The target was a DNA-binding response regulator from Actinomycetes, possibly a single domain of it.

Target sequence: MSRLLVVEDDPDISLALKLLFSRSGYEVHHARDGRAGLRDAYAEHPDLIVLDVGLPEMDGWQVLERLRDISDVPVLVLTAHGQETDKVRGLRSGADDYLTKPFANAELLARVEALLRRSTSSTSWAAQVYDDGVLHLDPTSRRVFVEGTEVRLTPTEFRLLNTLVRHAGAVLSPNQLLSQAWDDPTGIGQERVKFAVLRLRRKLGWTDPDESPVESVRGFGYRYRRPTTAANAPGGGAGAGPAGTD

Starting minibinder sequence: SLSEYFAEIRKELGNMVPPDVQAKLSMYMRGIMAAKALGDEKSFAILKERLPEFVEKVKEELKQ

Structure prediction before any mutation:
């Protein structure tokens, strides 16, 4: 039974969310403000946090930033309608996904389910260790190392990186990345990909655009380029990169 | 029925409800339906009482 933490100050909305999630088989814990939300994120060990950023005393974005200091737990942010700067700020602050109000219950539940699936499921293509001498990525343990140093990624960031390296050398469109890393076939909200790539690059130490193995291909998407100096490739005419990972 | 009750509320408020009000109305209605489905009589009663109070507040604000 998955445990959800709902951070929401309105008691009626909080009760309604609790009822909706309980009906779907979730165990629900509620925090009425950001301080309680931070405390309970540590104490209750939730599998996912639903965060309404309209909190009265503490900026909900500050809550998210502090959550990321202590946890990689999936965070779904609920934002007000038409708040484009809030979407950008939330994604920069480490939210895994967002949902604007008003939303359909089916949409809320689908995003929660997808986020929980990212944390626990492995797909057949996601099970194999990837190692090119610079990047080591183990899908079973969800551990990532860059030149031997472990890097902490959220479940979404890990799936994004794994998707890119599984298709090393190929350009993946934002829609392909949403489908495979976010489990979202709609193609809506492609900015999630851009900001996740920016966060991923920063965490991996790949902030120089000319040196980053995660390349932007303007107008087309993103590509992982296998480092040329990191592999002892045989001299016998084999293609560069890890494309032979069956 | 609850669907007739909710439809009456939507008719009373009309088409000019701001998005944040629409979101909160939807949460009340969905919570009431979930409480009924769960057999949670206490939560059902709380939300069933709070919804008309919220509707009256909205109607007063819309008249301004």
């Amino acid at each position: 039974m998955s445990r959800l933490l709902v951070v929401e100050d309105d008691p009626d909305i909080s009760l309604a969310l609790k009822l909706l999630f309980s009906r779907s088989g979730y165990e629900v814990h509620h925090a009425r403000d950001g301080r309680a939300g931070l405390r309970d994120a540590y104490a209750e060990h939730p599998d996912l946090i639903v965060l309404d950023v309209g909190l009265p005393e503490m900026d909900g974005w500050q809550v998210l930033e502090r959550l990321r200091d202590i946890s990689d737990v999936p965070v779904l942010v609920l934002t007000a309608h038409g708040q484009e700067t809030d979407k950008v700020r939330g994604l920069r602050s480490g939210a895994d996904d967002y949902l604007t109000k008003p939303f359909a219950n089916a949409e809320l539940l689908a995003r929660v389910e997808a986020l929980l699936r990212r944390s626990t499921s492995s797909t057949s293509w996601a099970a194999q260790v990837y190692d090119d001498g610079v990047l080591h990525l183990d899908p079973t343990s969800r551990r990532v190392f860059v030149e031997g140093t472990e890097v902490r990624l959220t479940p979404t960031e890990f799936r994004l990186l794994n998707t890119l390296v599984r298709h090393a050398g190929a350009v993946l469109s934002p829609n392909q990345l949403l489908s495979q890393a976010w489990d979202d076939p709609t193609g809506i909200g492609q900015e999630r990909v851009k900001f996740a790539v920016l966060r991923l690059r920063r965490k991996l130490g790949w902030t120089d655009p000319d040196e980053s193995p995660v390349e932007s291909v303007r107008g087309f998407g993103y590509r992982y380029r296998r480092p040329t100096t990191a592999a002892n490739a045989p001299g016998g005419g084999a293609g560069a990169g890890p494309a032979g990972t069956d | 029925s609850l669907s007739e009750y909710f439809a009456e509320i939507r008719k009373e408020l009309g088409n000019m409800v701001p998005p944040d009000v629409q979101a909160k109305l939807s949460m009340y209605m969905r919570g009431i339906m979930a409480a009924k489905a769960l057999g949670d009589e206490k939560s059902f009663a709380i939300l069933k009482e709070r919804l008309p109070e919220f509707v009256e507040k909205v109607k007063e604000e819309l008249k301004q």

All structures were computed, and every effect described was judged from a predicted interface rather than measured.

The first variant, M16A, left predicted affinity essentially unchanged and was not kept. Binder Met16 lay in a loop with no lasting contact to the target, and alanine made none either.

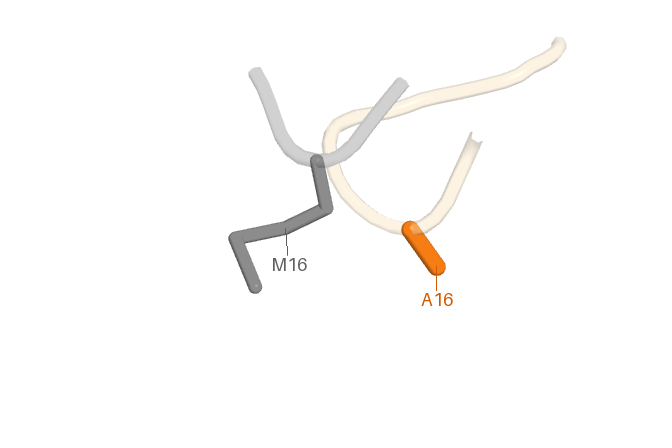
M16A, with no target residue near enough to draw; close-ups show old side chains in gray, new ones in orange and target residues in blue. Only one of the repeated predictions is pictured each time, with dashes for its possible hydrogen bonds; the text follows the consensus of the predictions, so the two can differ.

G31D/A34S/I46T was a much poorer predicted binder. In the starting design, Gly31 grazed target Ala16 and Leu19, Ala34 rested on Leu19, and Ile46 met Leu15. The variant could not be placed reliably on the target. All three substitutions put polar groups against nonpolar surface, a plausible cause, though their effects were not separated.

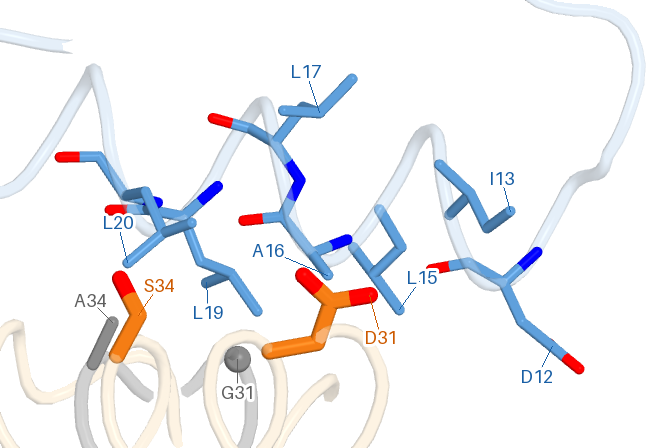
G31D and A34S overlaid on the earlier pose, near target Leu15, Ala16, Leu19 and Leu20.

R30M/D40N/L47K was predicted to diminish binding sharply. Binder Arg30 had touched target Asn105, Asp40 had touched Leu19, and Leu47 had lain against Leu15. No dependable complex emerged to show new contacts, but a charged lysine was a likely mismatch for Leu15.

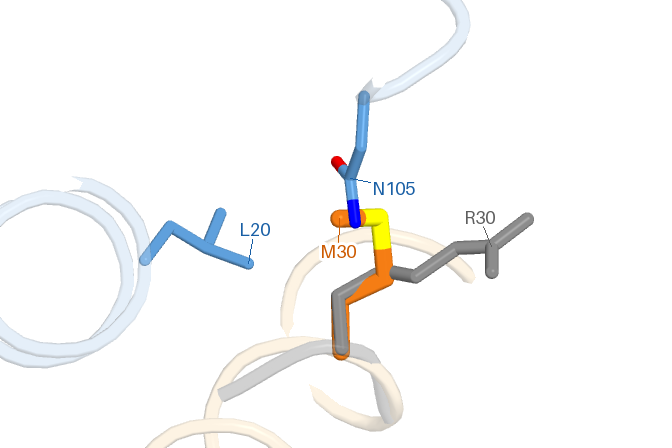
R30M overlaid on the earlier pose, with target Leu20 and Asn105.

With A34E/S43E/L47E, predicted affinity was far lower and the binding mode became uncertain. The three original side chains had together covered target Leu15 and Leu19. Glutamates there would have had to shed water with no compensating charge from the leucines, which may explain the loss.

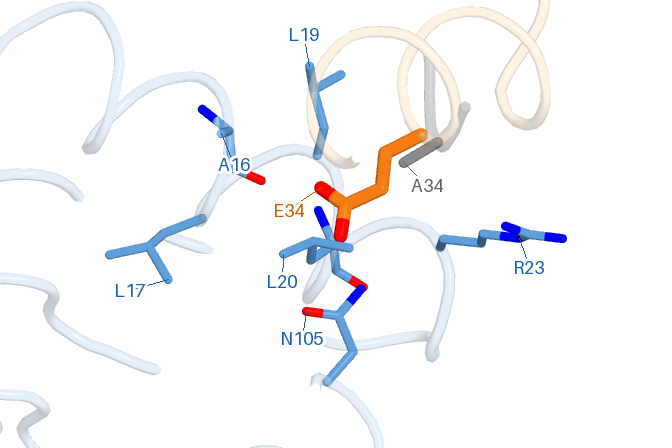
A34E overlaid on the earlier pose, near target Ala16, Leu19, Leu20 and Arg23.

K24A/L38F/D40F was expected to reduce affinity greatly, and gave no trustworthy arrangement of the two chains. Alanine could not keep Lys24's salt bridge to target Asp10 and would have had less reach toward Ile13. Leu38 had fitted against target Leu19, Ser22 and Arg23, with Asp40 also beside Leu19, so two phenyl rings may have crowded that area.

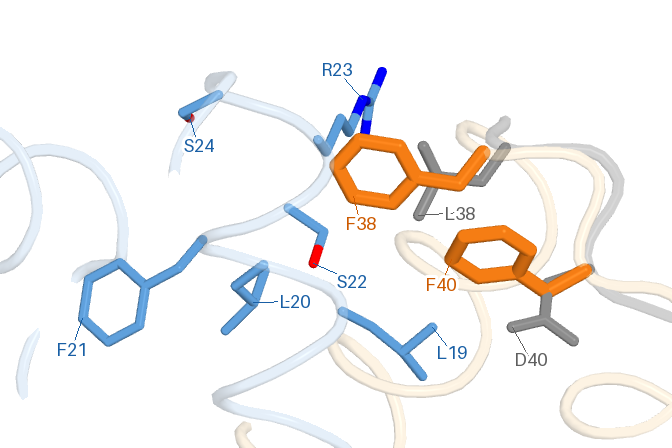
L38F and D40F overlaid on the earlier pose, near target Leu19, Ser22 and Arg23.

Predicted affinity was also much lower for K24A/A35L/L47S, whose placement was again unreliable. Besides removing the charge that paired with target Asp10, it enlarged Ala35 against Leu19 and left a small polar serine to face Leu15. Any of these could have contributed, and the starting sequence remained the best design so far.

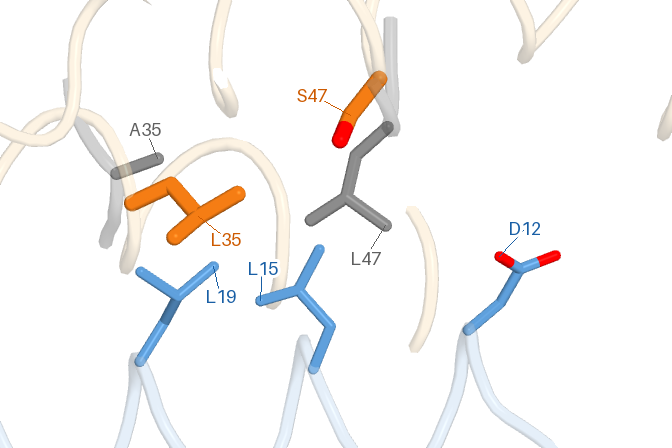
A35L and L47S overlaid on the earlier pose, with target Asp12, Leu15 and Leu19.

R30I/A37G/K57R was predicted to boost binding substantially and became the best design so far. Ile30 kept the contact that arginine had made with target Asn105 and added one with Leu20. Gly37 only skimmed target Arg23, where alanine had rested, and position 57 stayed off the interface. Elsewhere, binder Ala23 gained a contact with target Lys101, while Lys24 lost its contact with Ile13. The nonpolar pairing of Ile30 with Leu20 was the most plausible source of the gain, but no variant tested it alone.

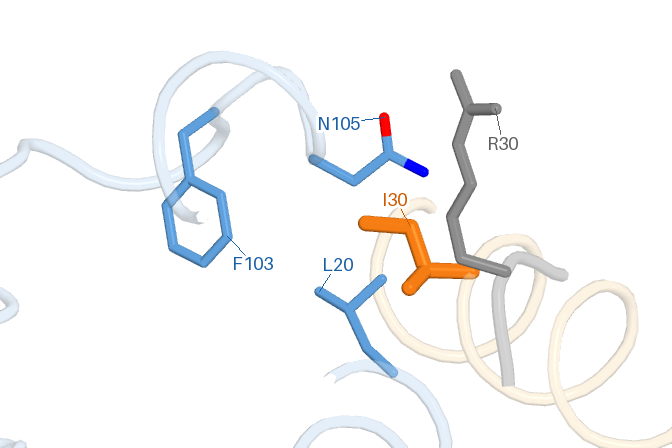
R30I with target Leu20, Phe103 and Asn105.

On this new background, K24L gave a far poorer predicted binder, with no well-defined complex. Lys24 had formed a salt bridge with target Asp10, which leucine could not replace. This single substitution pointed to the importance of that charge pair, consistent with both earlier variants carrying K24A.

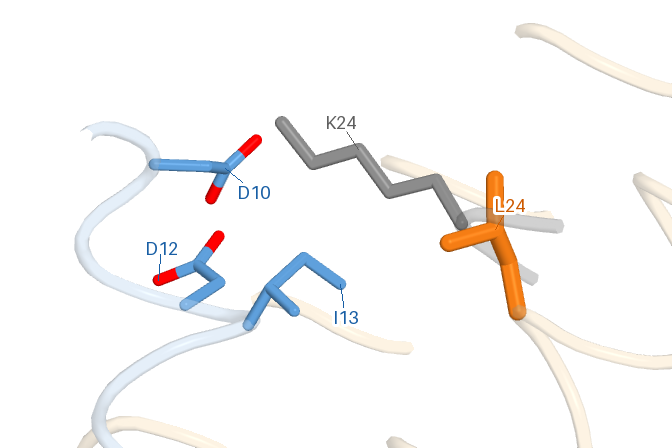
K24L with target Asp10, Asp12 and Ile13.

M27S/A34L/L47R was predicted to diminish binding severely and could not be positioned with confidence. Met27 had reached into a hydrophobic patch formed by target Ile13, Ala16, Leu17 and Phe103, which serine would probably have left unfilled. The variant also added bulk where Ala34 met Leu19 and a charge where Leu47 met Leu15, so no one substitution could be blamed.

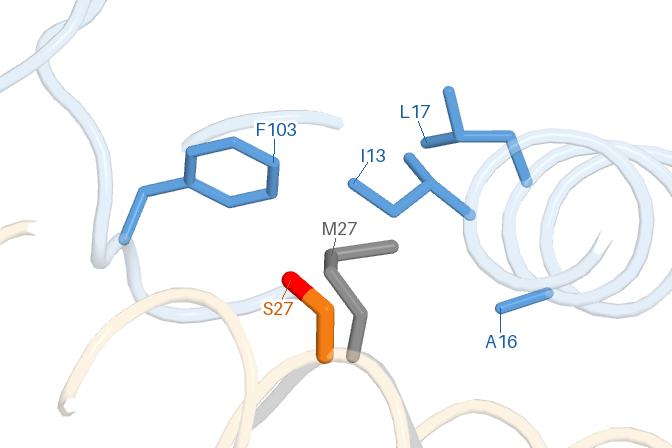
M27S overlaid on the earlier pose, with target Ile13, Ala16, Leu17 and Phe103.

S26N made no appreciable difference to predicted affinity and was set aside. Ser26 had only brushed target Pro102, whereas asparagine formed a hydrogen bond to the backbone of Phe103. That bond may have done little more than replace bonds to water.

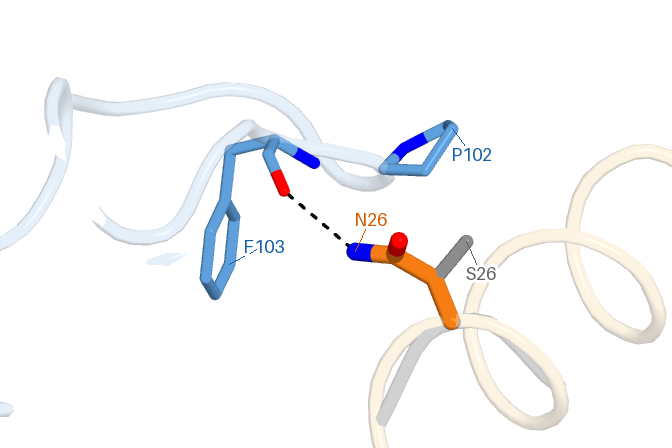
S26N with target Pro102 and Phe103.

M33R was likewise expected to leave affinity about the same and was not adopted. Methionine and arginine both made only glancing contact with target Arg23, apparently too little for the added charge to matter.

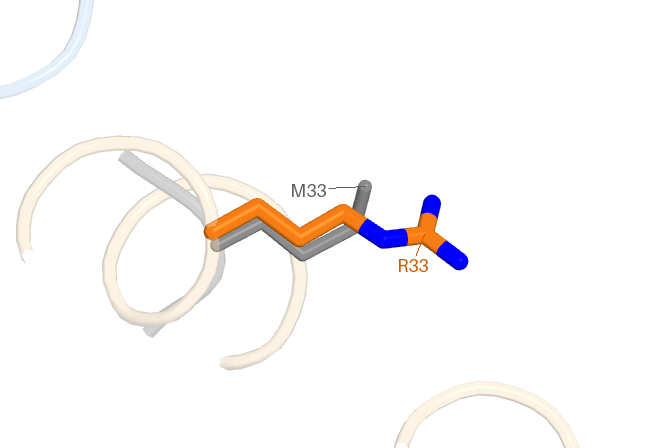
M33R, with no target residue close enough to be drawn.

I46Y was expected to enhance affinity and became the best design so far. Tyrosine retained isoleucine's contact with target Leu15 and added a hydrogen bond to Asp12. Its ring and hydroxyl seemed well suited to a spot where nonpolar surface bordered a carboxylate. Binder Lys24 also regained its contact with target Ile13, while Ser43 lost its contact with Leu15.

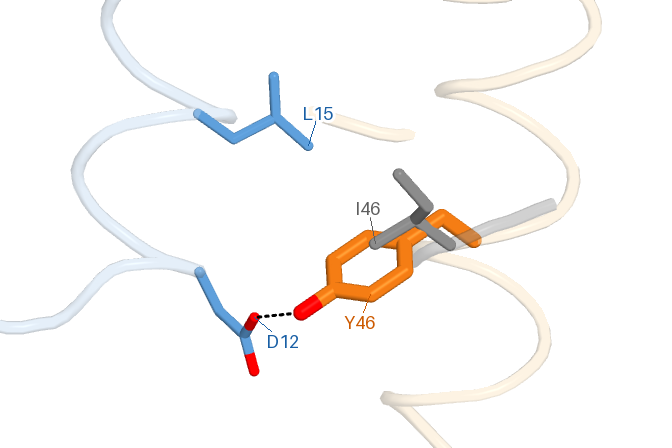
I46Y with target Asp12 and Leu15.

For G31S/G37S/Y46F, predicted affinity was much lower, and no reliable binding mode was found. Phenylalanine lacked the hydroxyl that bonded to target Asp12, but Ile46 had supported a complex without one, so that loss seemed an incomplete explanation. The serines added side chains where Gly31 skirted target Ala16 and Leu19 and Gly37 skirted Arg23, possibly obstructing a close approach.

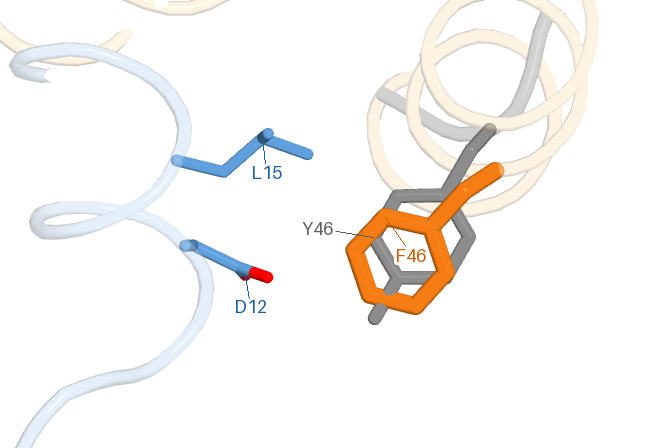
Y46F with target Asp12 and Leu15.

S26N, now tried alongside Tyr46, again produced a comparable predicted binder and was not retained. Serine had lightly touched target Pro102 and Phe103. Asparagine sat more fully against Pro102 and bonded to the Phe103 backbone, yet the extra contact brought no clear benefit.

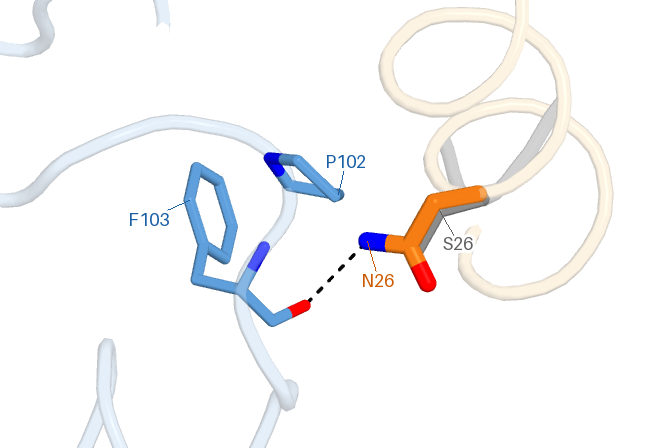
S26N beside target Pro102 and Phe103.

Predicted affinity held level with P19L, which was not carried forward. Proline and leucine both leaned on His81 in a target loop, and the longer side chain found no new steady partner.

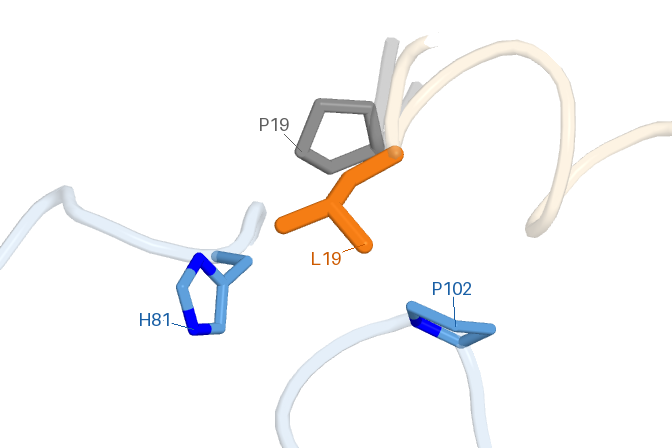
P19L with target His81 and Pro102.

K11R/P19L/M33R was also predicted to bind about as well as the best design so far, and did not replace it. Position 11, in the binder's first helix, stayed clear of the target. Binder Leu19 kept the His81 contact and Arg33 remained marginal to target Arg23, echoing the single substitutions.

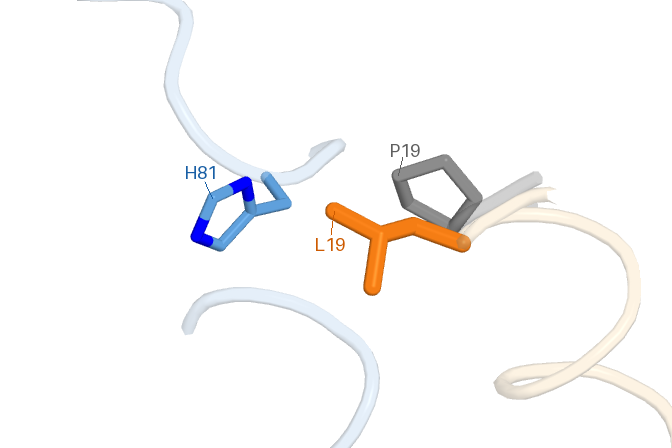
P19L with target His81.

L47D was predicted to diminish binding drastically, leaving the binder's placement uncertain. Leu47 had made a hydrophobic contact with target Leu15, and aspartate would have set a charge against that leucine, not far from acidic Asp12. This isolated substitution supported the inference that lysine, glutamate, serine and arginine at position 47 had contributed to the earlier losses.

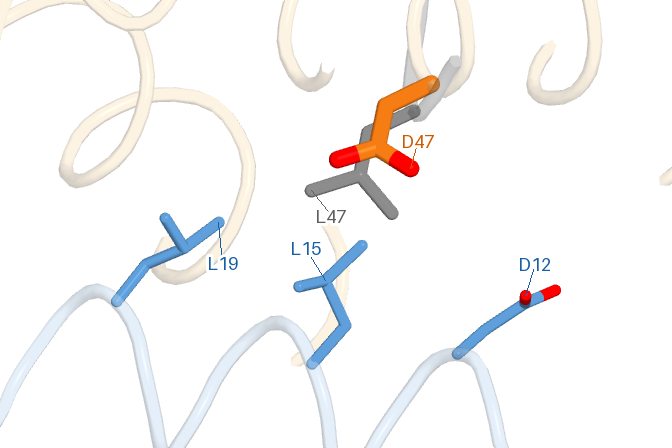
L47D overlaid on the earlier pose, with target Asp12, Leu15 and Leu19.

The best design overall carried R30I/A37G/I46Y/K57R. It was a far better predicted binder than the starting design, with a confidently modelled interface.

Final sequence: SLSEYFAEIRKELGNMVPPDVQAKLSMYMIGIMAAKGLGDEKSFAYLKERLPEFVERVKEELKQ

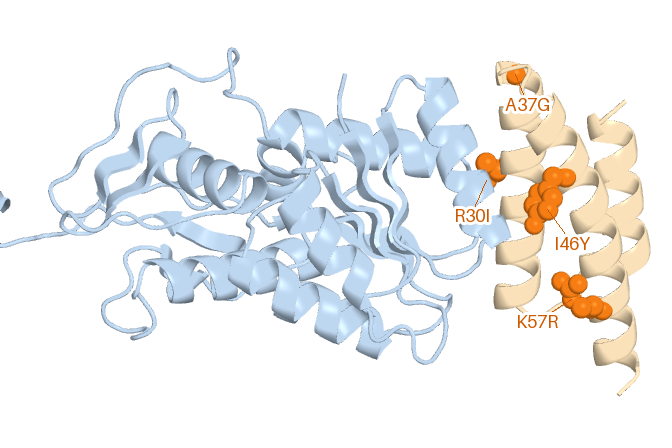
The final complex, with the target in pale blue, the binder in pale orange and side chains that differ from the start as orange spheres.

Overall, the predictions favored a binder whose second and third helices covered the target's hydrophobic helical face. Binder Met27 lay against target Ile13, Ala16, Leu17 and Phe103, Ile30 against Leu20 and Asn105, Leu38 against Leu19, Ser22 and Arg23, and Leu47 against Leu15. Small residues at binder positions 31, 34 and 35 appeared to suit the close approach to target Leu19, although they were only changed in combinations.

The target's acidic residues were matched by positive charges and hydrogen-bond donors: binder Lys24 for Asp10, and Tyr28, Tyr46 and Arg50 for Asp12. Tyr46 also touched Leu15 and gave the only gain traceable to one substitution, while Tyr28 and Arg50 were never varied. The substitutions tried at binder positions 11, 16, 19, 26 and 33 made little difference.

The predictions argued most directly against losing the positive charge at position 24 or placing an acid at position 47. With less certainty, they also disfavored other polar residues facing target Leu15, a small polar replacement for Met27, and added bulk or charge around target Leu19.